# Reading a helix-and-strand binder against the Pathogenicity locus protein

This post follows a 73-residue minibinder as its side chains are changed against the Pathogenicity locus protein from Burkholderiales. Everything here, structures and outcomes alike, is computed rather than measured, so experiments could tell a different story.

Target sequence: MFSQKSPTTSSSEYTAAIEDLQRIPGVGPSIAQDLYEQGWRRVDELKGVDPQALYQRQCELQGGHVDRCRLYVARCAVYFAESPHPDPEKLKWWNWKHGH

Starting design: GMTLIYEIEYEGLIIKLYRSDEDPDDLVSRLFNLDGEPVSEDLTFEFEAEDQTDEILRDIAITRAEAYLIDIQ

Computed backbone of the complex, before any changes:
């Protein structure tokens, strides 16, 4: 059960953040919850963020290894946040295995 | 539940992709060794059901397998 909800965040604020974060390509409820736990609330907050730092923060929260595909998702996420007119091929997170 | 929608053998791994019965945009990737035993945690992600062609699912599965092989090397 979700007993680990932040004590300072209302249920409606949590739901709004999860819904906004799920706009990111490849991000469903599970990854959106991860980003929420890192402290992210909206997609536009990812502008200028180092995708490697998103990945490393997740490794810290989980206390160990995180599948490398999560780094690819992170690269795609930052691109999405920074791109008002994204290239559809760059919205496919598996295209980010080489960092571009 | 979940429905198996794609399976491939790649570099000594079996990769299976499943789609959620409740939300067809929700996918799960599972990796197995050739004895059929799971070898890693599931990777859960979203991708539009209308675009889940075999070509795209194969690309996703191979990417997952290659990422795993890098991680264990």
């Amino acid at each position: 059960m979700f007993s680990q909800k932040s004590p300072t965040t209302s249920s409606s604020e949590y739901t709004a953040a999860i819904e906004d974060l799920q706009r990111i390509p490849g991000v469903g409820p599970s990854i959106a919850q991860d980003l929420y736990e890192q402290g992210w609330r909206r997609v536009d907050e990812l502008k200028g963020v180092d995708p490697q730092a998103l990945y490393q923060r997740q490794c810290e929260l989980q206390g160990g290894h995180v599948d490398r595909c999560r780094l690819y998702v992170a690269r795609c996420a930052v691109y999405f946040a920074e791109s008002p007119h994204p290239d559809p091929e760059k919205l496919k997170w598996w295209n980010w295995k080489h960092g571009h | 539940g979940m429905t198996l929608i794609y399976e491939i053998e790649y570099e000594g791994l079996i990769i299976k992709l499943y789609r959620s019965d409740e939300d067809p945009d929700d996918l799960v990737s599972r990796l197995f060794n050739l004895d059929g035993e799971p070898v890693s945690e599931d990777l859960t992600f979203e991708f539009e059901a209308e675009d889940q062609t075999d070509e795209i699912l194969r690309d996703i599965a191979i990417t997952r397998a290659e990422a795993y092989l890098i991680d264990i090397q």

## The site

The binder meets the target with one strand and one helix. Leu43, Phe45 and Glu46 sit on the strand, with Phe47 just after it. The helix contributes Ile56, Ile60, Thr63, Arg64, Glu66, Ala67, Ile70 and Asp71. On the target, they face a glycine-containing loop (Gly26 to Gly28), a stretch from His65 to Val73, and the neighboring Trp93, Trp94 and Lys97. Each variant below is built from the best design so far, which at first is the starting design.

## The helix end at Asp71

Does the Leu43Ile, Asp59Lys, Asp71Asn variant still hold onto the target as well as before?

Prediction: No, it holds on far less well, and the starting design stays in place. Leu43 had touched the target's Cys69, Arg70 and Trp93, while Asp71 hydrogen-bonded to His65 and, through its side chain, to the backbone of Arg68. Asp59 had little contact. The model finds no reliable docked position for the variant, so its contacts can't explain the drop or divide the blame.

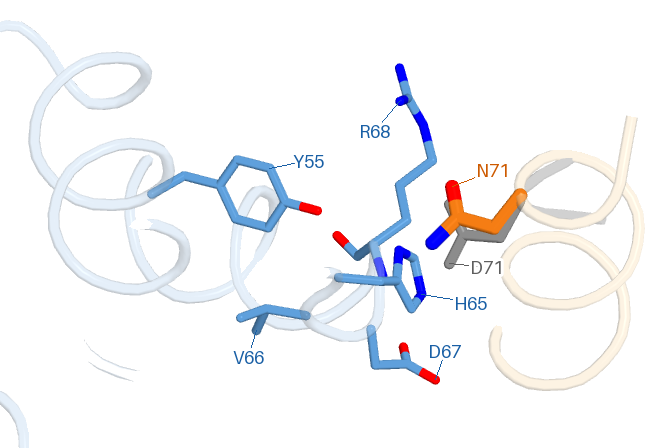
Asp71Asn, with the old side chain in gray, the new one in orange and target residues including His65, Asp67 and Arg68 in blue, laid onto the earlier design's pose. In every panel, a dashed line is a polar contact in that particular model; the text goes by what most predictions agree on, which may be fewer bonds.

Verdict on Asp71Arg?

Prediction: Detrimental, by a wide margin; Asp71 is kept. Arg71 still hydrogen-bonds to the target's His65, but the bond to the backbone of Arg68 is gone, and the binder's Ile70 loses its contact with Arg68 too. The original aspartate sits near the target's Asp67, a like-charge clash on paper, yet removing it doesn't help. A likely reason is that a long, positive side chain is a poor neighbor for Arg68.

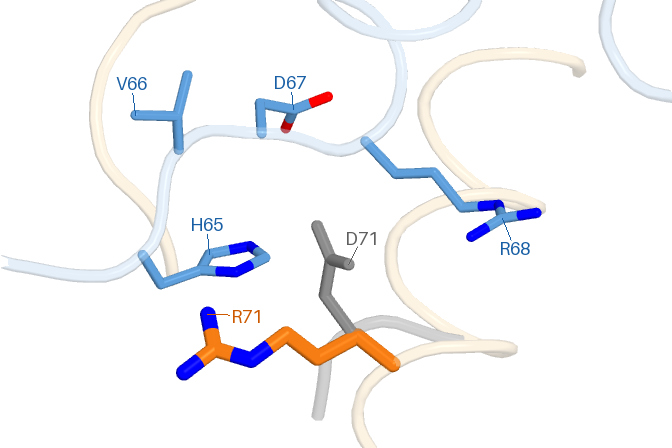
Asp71Arg beside the target's His65, Val66, Asp67 and Arg68.

## Side chains facing the tryptophans

Which better describes the Phe45Tyr variant: a stronger binder than the best design so far, or a weaker one?

Prediction: A much weaker one, so Phe45 stays. On the strand, Phe45 rests against the target's Trp93. Tyr45 keeps that contact and adds Cys69 and Val73, but the neighboring Leu43 loses Cys69, Arg70 and Trp93, touching Asp67 instead. The added hydroxyl may be unwelcome in a mostly nonpolar spot, and the gains at 45 come with losses next door.

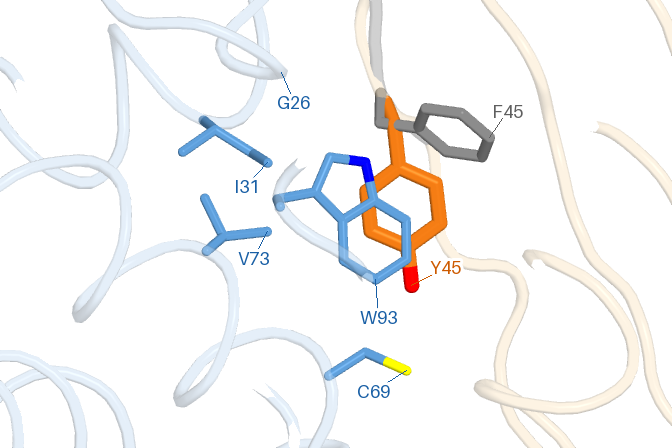
Phe45Tyr near the target's Cys69, Val73 and Trp93.

Does the Ile60Phe variant still hold onto the target as well as before?

Prediction: No, far less well, and Ile60 is retained. This helix residue lies against both Trp93 and Trp94 of the target. With phenylalanine the model no longer settles on a trustworthy pose, so there are no new contacts to compare. One plausible reading is that the bulkier ring doesn't fit where isoleucine did.

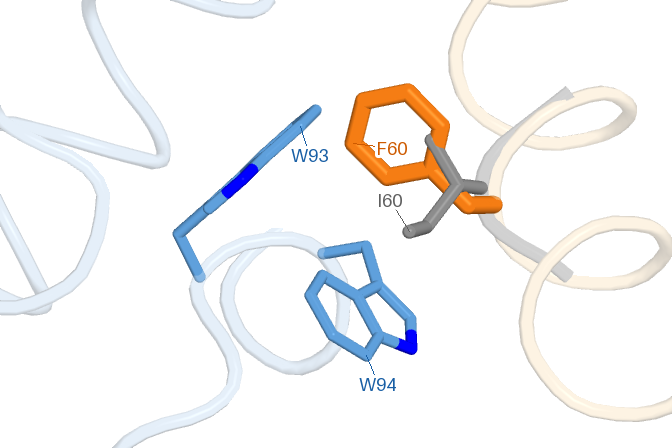
Ile60Phe with the target's Trp93 and Trp94, laid onto the earlier design's pose.

## Position 46 and the glycine loop

Verdict on Glu46Tyr, Ala67Asp and Asp71Asn together?

Prediction: Strongly detrimental; none of the three is carried forward. Glu46 had paired backbone to backbone with the target's Gly26 and touched Gly28; Tyr46 touches Gly26 but loses the pairing. Asp67 on the helix gives up Tyr72 and comes near the target's own Asp67, where like charges should repel. Asn71 keeps only a faint contact with His65. The shares of the damage can't be separated.

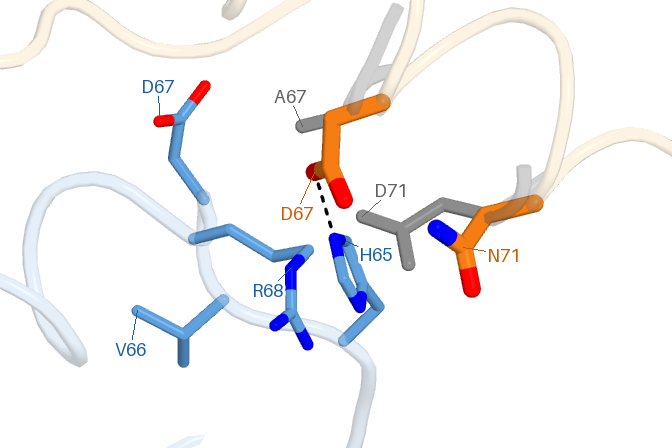
Ala67Asp and Asp71Asn near the target's His65, Asp67 and Arg68, with the old binder laid onto the new pose.

Which better describes the Glu46Asp variant: a stronger binder than the best design so far, or a weaker one?

Prediction: A far weaker one, and Glu46 remains. The backbone pairing with the target's Gly26 survives, and Asp46 even gains contact with Val27 beside Gly28. Elsewhere, Leu43 loses Trp93 and Asp71 loses its packing against Arg68. The charge is unchanged and only the length differs, so these modest shifts don't fully explain so large a drop.

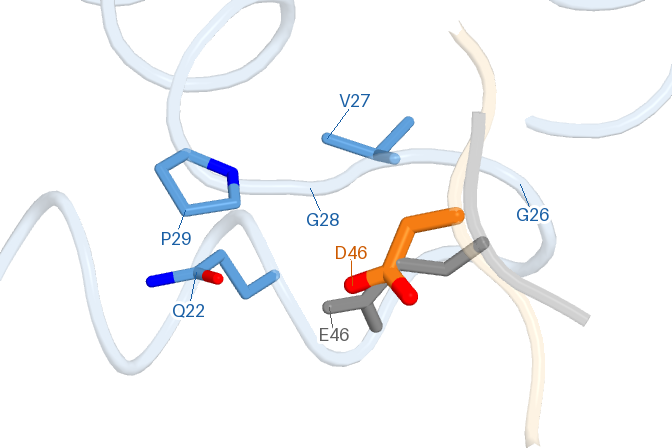
Glu46Asp at the target's Gly26, Val27 and Gly28.

Does the Glu46Leu variant still hold onto the target as well as before?

Prediction: No, it holds on less well, and Glu46 stays again. Leu46 keeps the backbone pairing with Gly26 and touches Gly26, Val27 and Gly28, more of the loop than glutamate did. Meanwhile, the binder's Leu43 loses Cys69 and Trp93. Extra greasy contact at 46 evidently doesn't make up for whatever is lost, perhaps including those contacts at 43.

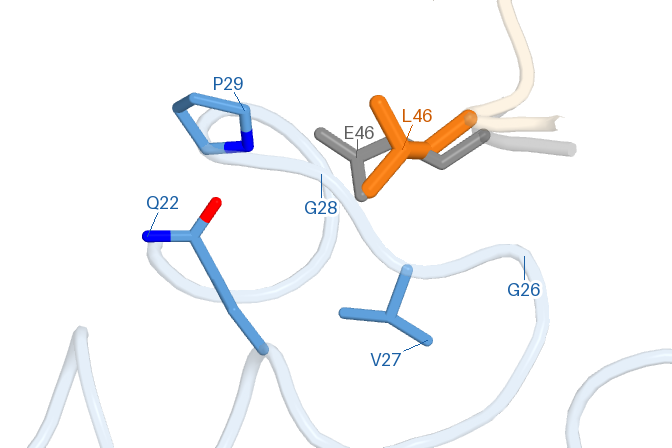
Glu46Leu at the target's Gly26, Val27 and Gly28.

## Along the helix, from 64 to 70

Verdict on Arg64Glu?

Prediction: Detrimental, by a wide margin; Arg64 is kept. In the middle of the helix, Arg64 forms a salt bridge with the target's Asp67 and also touches Cys69. Glu64 would put a negative charge near that aspartate. In the model the binder takes up a different pose, where Glu64 pairs with the target's Lys92 instead. Charge reversal is the likely cause, and the new salt bridge isn't enough to compensate.

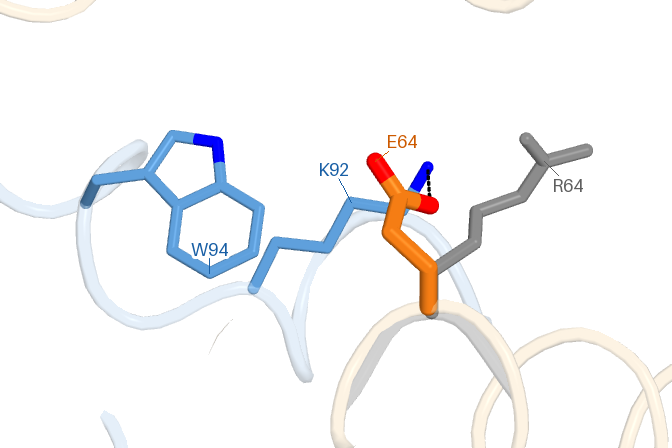
Arg64Glu near the target's Lys92 and Trp94, with the old binder laid onto the new pose.

Which better describes the Ile70Ala variant: a stronger binder than the best design so far, or a weaker one?

Prediction: A much weaker one, so Ile70 stays. Ile70 lies against the target's Arg68 near the helix end; Ala70 hardly reaches it. Ala67 loses its contact with Arg68 as well, although Asp71 now forms a salt bridge with that arginine. The smaller side chain probably gives up packing that the new charge pair doesn't repay.

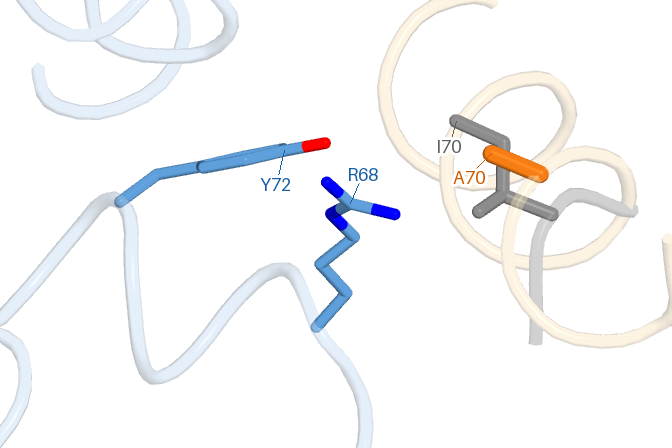
Ile70Ala beside the target's Arg68 and Tyr72.

## The strand from 43 to 47

Does the Leu43Phe, Phe45Trp, Ile60Val variant still hold onto the target as well as before?

Prediction: Yes, about equally well, though without a gain it isn't adopted. Phe43 keeps Leu43's contacts with Cys69, Arg70 and Trp93 and adds the target's Asp67. Trp45 still meets Trp93, and Val60 still meets both Trp93 and Trp94. Each replacement stays nonpolar, which fits the steady result, but one substitution could be masking another.

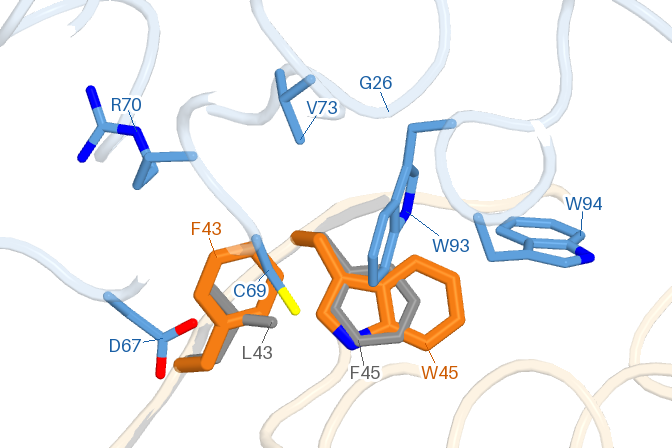
Leu43Phe and Phe45Trp around the target's Asp67, Cys69, Arg70 and Trp93.

Verdict on Leu43Phe, Thr44Ile and Asp51Ala together?

Prediction: Beneficial; this becomes the best design so far, and all three substitutions are carried forward. Phe43 again touches Asp67, Cys69, Arg70 and Trp93. Ile44 only grazes the target's Ser30 and Ile31, much as Thr44 grazed Ile31, and position 51 lies in a loop with no steady contact before or after. The broader aromatic surface at 43 may help, but the credit can't be assigned to any one change.

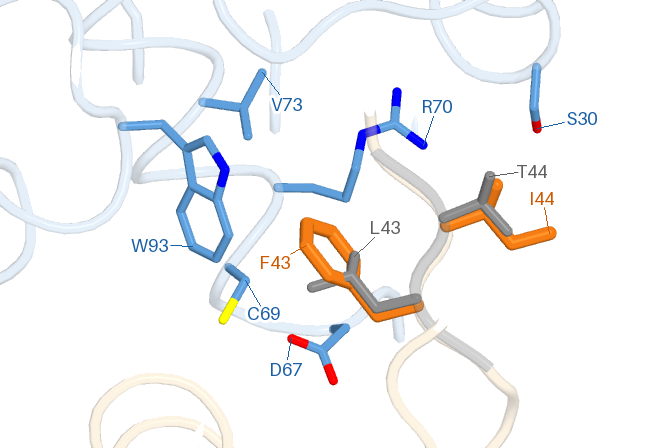
Leu43Phe and Thr44Ile near the target's Ser30, Asp67, Cys69, Arg70 and Trp93.

Which better describes the Phe45Leu variant: a stronger binder than the best design so far, or a weaker one?

Prediction: A far weaker one, and Phe45 stays. Leu45 still touches the target's Trp93, and the only recorded loss is Asp71's packing against Arg68, well away on the helix. Leucine is nonpolar but has no ring, so losing an aromatic partner for Trp93 is a reasonable suspicion. The contact list alone doesn't account for the size of the fall.

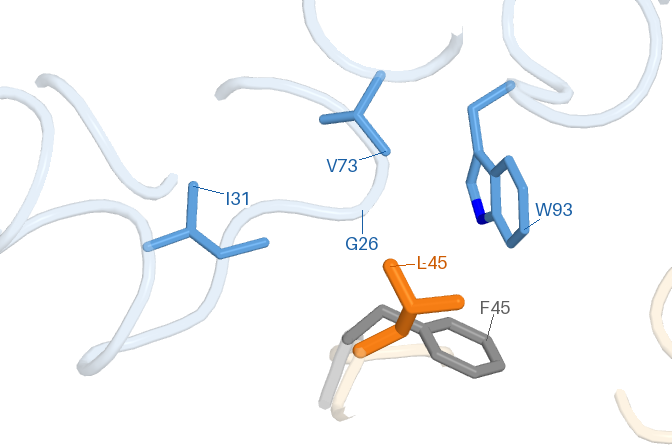
Phe45Leu near the target's Trp93, Val73 and Ile31.

Does the Phe43Val, Ile44Lys, Glu46Pro variant still hold onto the target as well as before?

Prediction: No, it holds on less well, and none of the three is kept. Val43 retains only Asp67 of Phe43's four target contacts. Lys44 still just brushes Ser30 and Ile31. Pro46 touches Gly26 and Val27 but loses the backbone pairing with Gly26, as expected of a residue with no backbone N-H to offer. Either loss could matter; the combination can't say which.

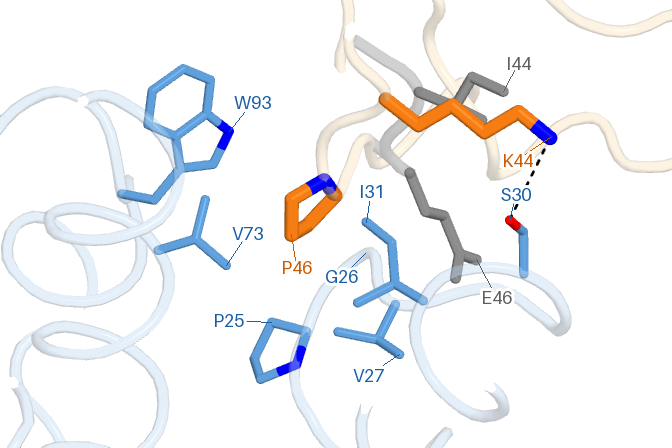
Ile44Lys and Glu46Pro near the target's Gly26, Val27, Ser30 and Ile31.

## Strand and helix together

Verdict on Ile44Val, Phe47Ile and Ala67Leu together?

Prediction: Strongly detrimental; the best design so far is unchanged. Before, Phe47 lay against the target's Trp94, and Ala67 sat against Arg68 and Tyr72, while Ile44 contributed little. The model gives no dependable pose for the variant, so the culprit stays hidden. Extra bulk at 67 is one candidate, and the lost ring at 47 is another.

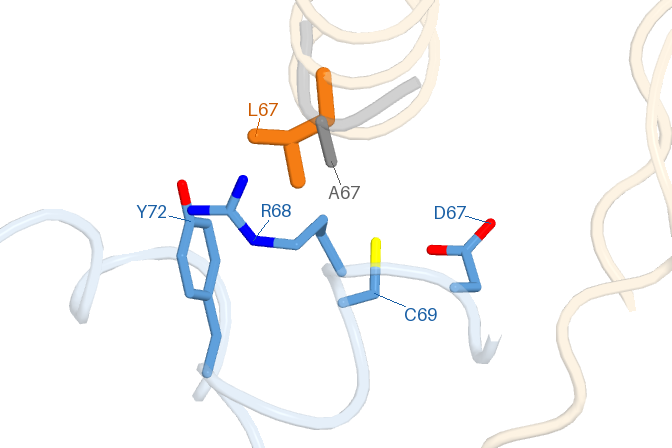
Ala67Leu near the target's Arg68 and Tyr72.

Which better describes the Asp26Leu, Asp59Tyr, Thr63Leu variant: a stronger binder than the best design so far, or a weaker one?

Prediction: A much weaker one, with all three substitutions dropped. Tyr59 now meets the target's Trp94, and Leu63 adds Trp93 and Lys97 to Thr63's contacts with Tyr72 and Trp94. Against that, Ile56 loses Trp94 and Asp26 gives up its slight touch on Pro29. The contacts grow overall, so they don't explain the result.

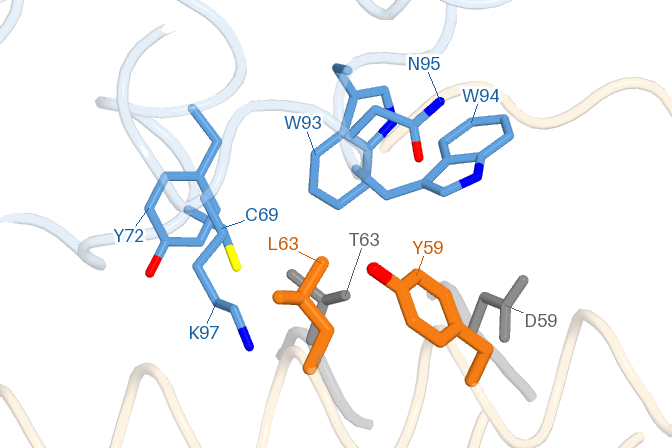
Thr63Leu and Asp59Tyr near the target's Tyr72, Trp93, Trp94 and Lys97.

Does the Phe43Leu, Thr63Asp, Ala67Arg variant still hold onto the target as well as before?

Prediction: No, far less well, and nothing is carried forward. Phe43 had the broad contact around Trp93, Thr63 touched Tyr72 and Trp94, and Ala67 sat against Arg68 and Tyr72. No reliable pose emerges for the variant. A positive arginine at 67 close to the target's Arg68 is a plausible problem, but the three changes came together.

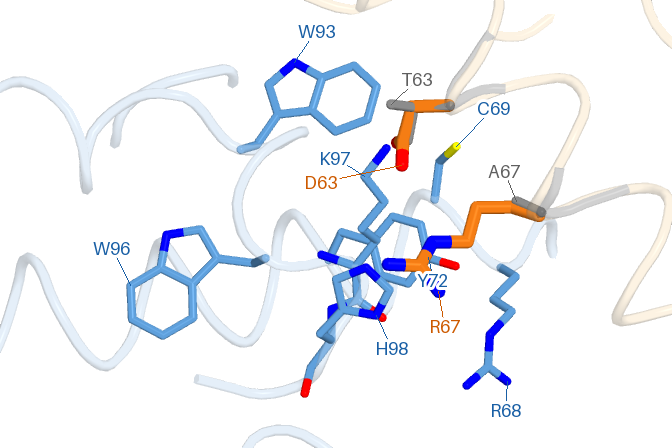
Thr63Asp and Ala67Arg near the target's Arg68, Tyr72 and Trp93, laid onto the earlier design's pose.

## The glycine loop again

Verdict on Glu46Gly?

Prediction: Beneficial; Gly46 is carried forward in the new best design so far. The backbone pairing with the target's Gly26 remains, while the side-chain contact with Gly28 disappears. Asp23 and Asp25 now touch Pro29, and Asp26 touches Gly28; Phe47 loses Trp94, and Asp71 loses its packing on Arg68. Having no side chain at 46 may let the binder settle closer to this loop.

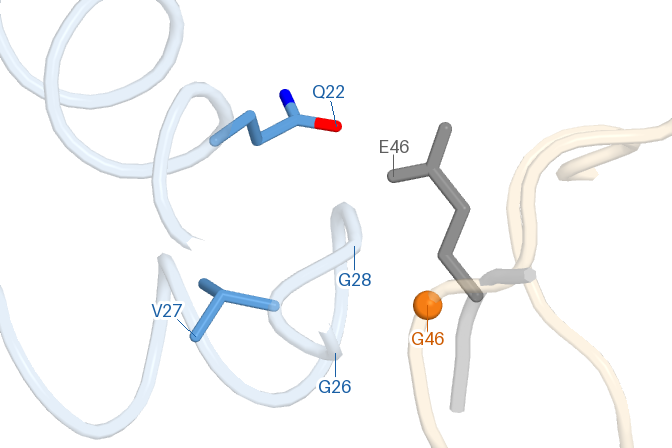
Glu46Gly at the target's Gly26, Val27 and Gly28.

## The helix end again

Which better describes the Asp71Glu variant: a stronger binder than the best design so far, or a weaker one?

Prediction: A far weaker one, so Asp71 stays. Glu71 touches the target's His65 and Arg68 but makes neither of aspartate's hydrogen bonds, to His65 and to the backbone of Arg68. Asp26 also loses its hydrogen bond to the backbone of Ser30. The charge is the same, so the extra length is the likely trouble.

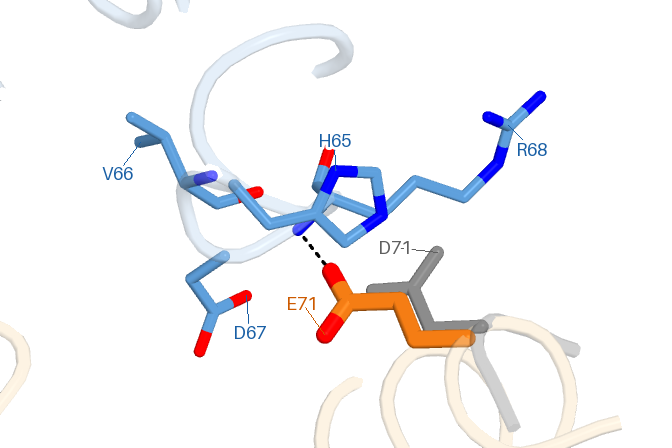
Asp71Glu beside the target's His65, Asp67 and Arg68.

Does the Ala67Arg variant still hold onto the target as well as before?

Prediction: No, it holds on far less well, and Ala67 is kept. Alanine fits against the target's Arg68 and Tyr72. With arginine alone changed, the model again offers no pose to trust. Bulk, and a positive charge brought near Arg68, are both reasonable suspects, though no new contacts are available to confirm either.

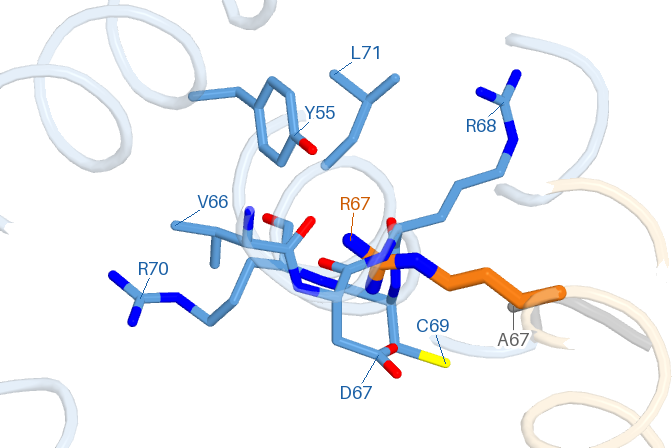
Ala67Arg near the target's Arg68, Asp67 and Cys69, laid onto the earlier design's pose.

## The design that comes out on top

The overall best is the Glu46Gly variant, which also carries Leu43Phe, Thr44Ile and Asp51Ala. It is predicted to bind far better than the starting design.

Final design: GMTLIYEIEYEGLIIKLYRSDEDPDDLVSRLFNLDGEPVSEDFIFGFEAEAQTDEILRDIAITRAEAYLIDIQ

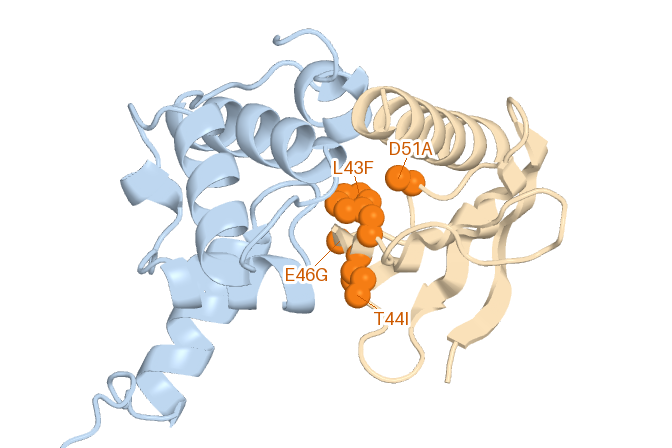
The whole final complex, with the target in pale blue, the binder in pale orange and the side chains that differ from the start as orange spheres.

## What this target wants from a binder

The predictions favor a nonpolar strand against the target's Trp93. Position 45 wants an aromatic ring without a hydroxyl: phenylalanine serves, tyrosine and leucine fall far behind, and tryptophan is tolerated in a combination. Phenylalanine at 43 appears in both the neutral and the improved combinations, so it looks suitable, but its own contribution is unproven.

At 46, the predictions favor glycine, with its backbone paired to the target's Gly26. Aspartate and leucine keep that pairing and still do worse than glutamate, so the pairing alone isn't enough. Tyrosine and proline lose it, though only in combinations.

On the helix, they favor a positive charge at 64 to meet the target's Asp67, and isoleucine at 70 to cover Arg68. Position 60 suits isoleucine and seems to accept valine, but not phenylalanine. Position 67 should stay small: arginine fails alone, and the combinations with leucine or aspartate there also fall. At 71, aspartate is best kept for its hydrogen bonds to His65 and the backbone of Arg68; arginine and glutamate each cost a great deal, and asparagine appears only in losing combinations.

The broader caution is that more contact isn't always better here. Several variants gain contacts and are still predicted to bind less well.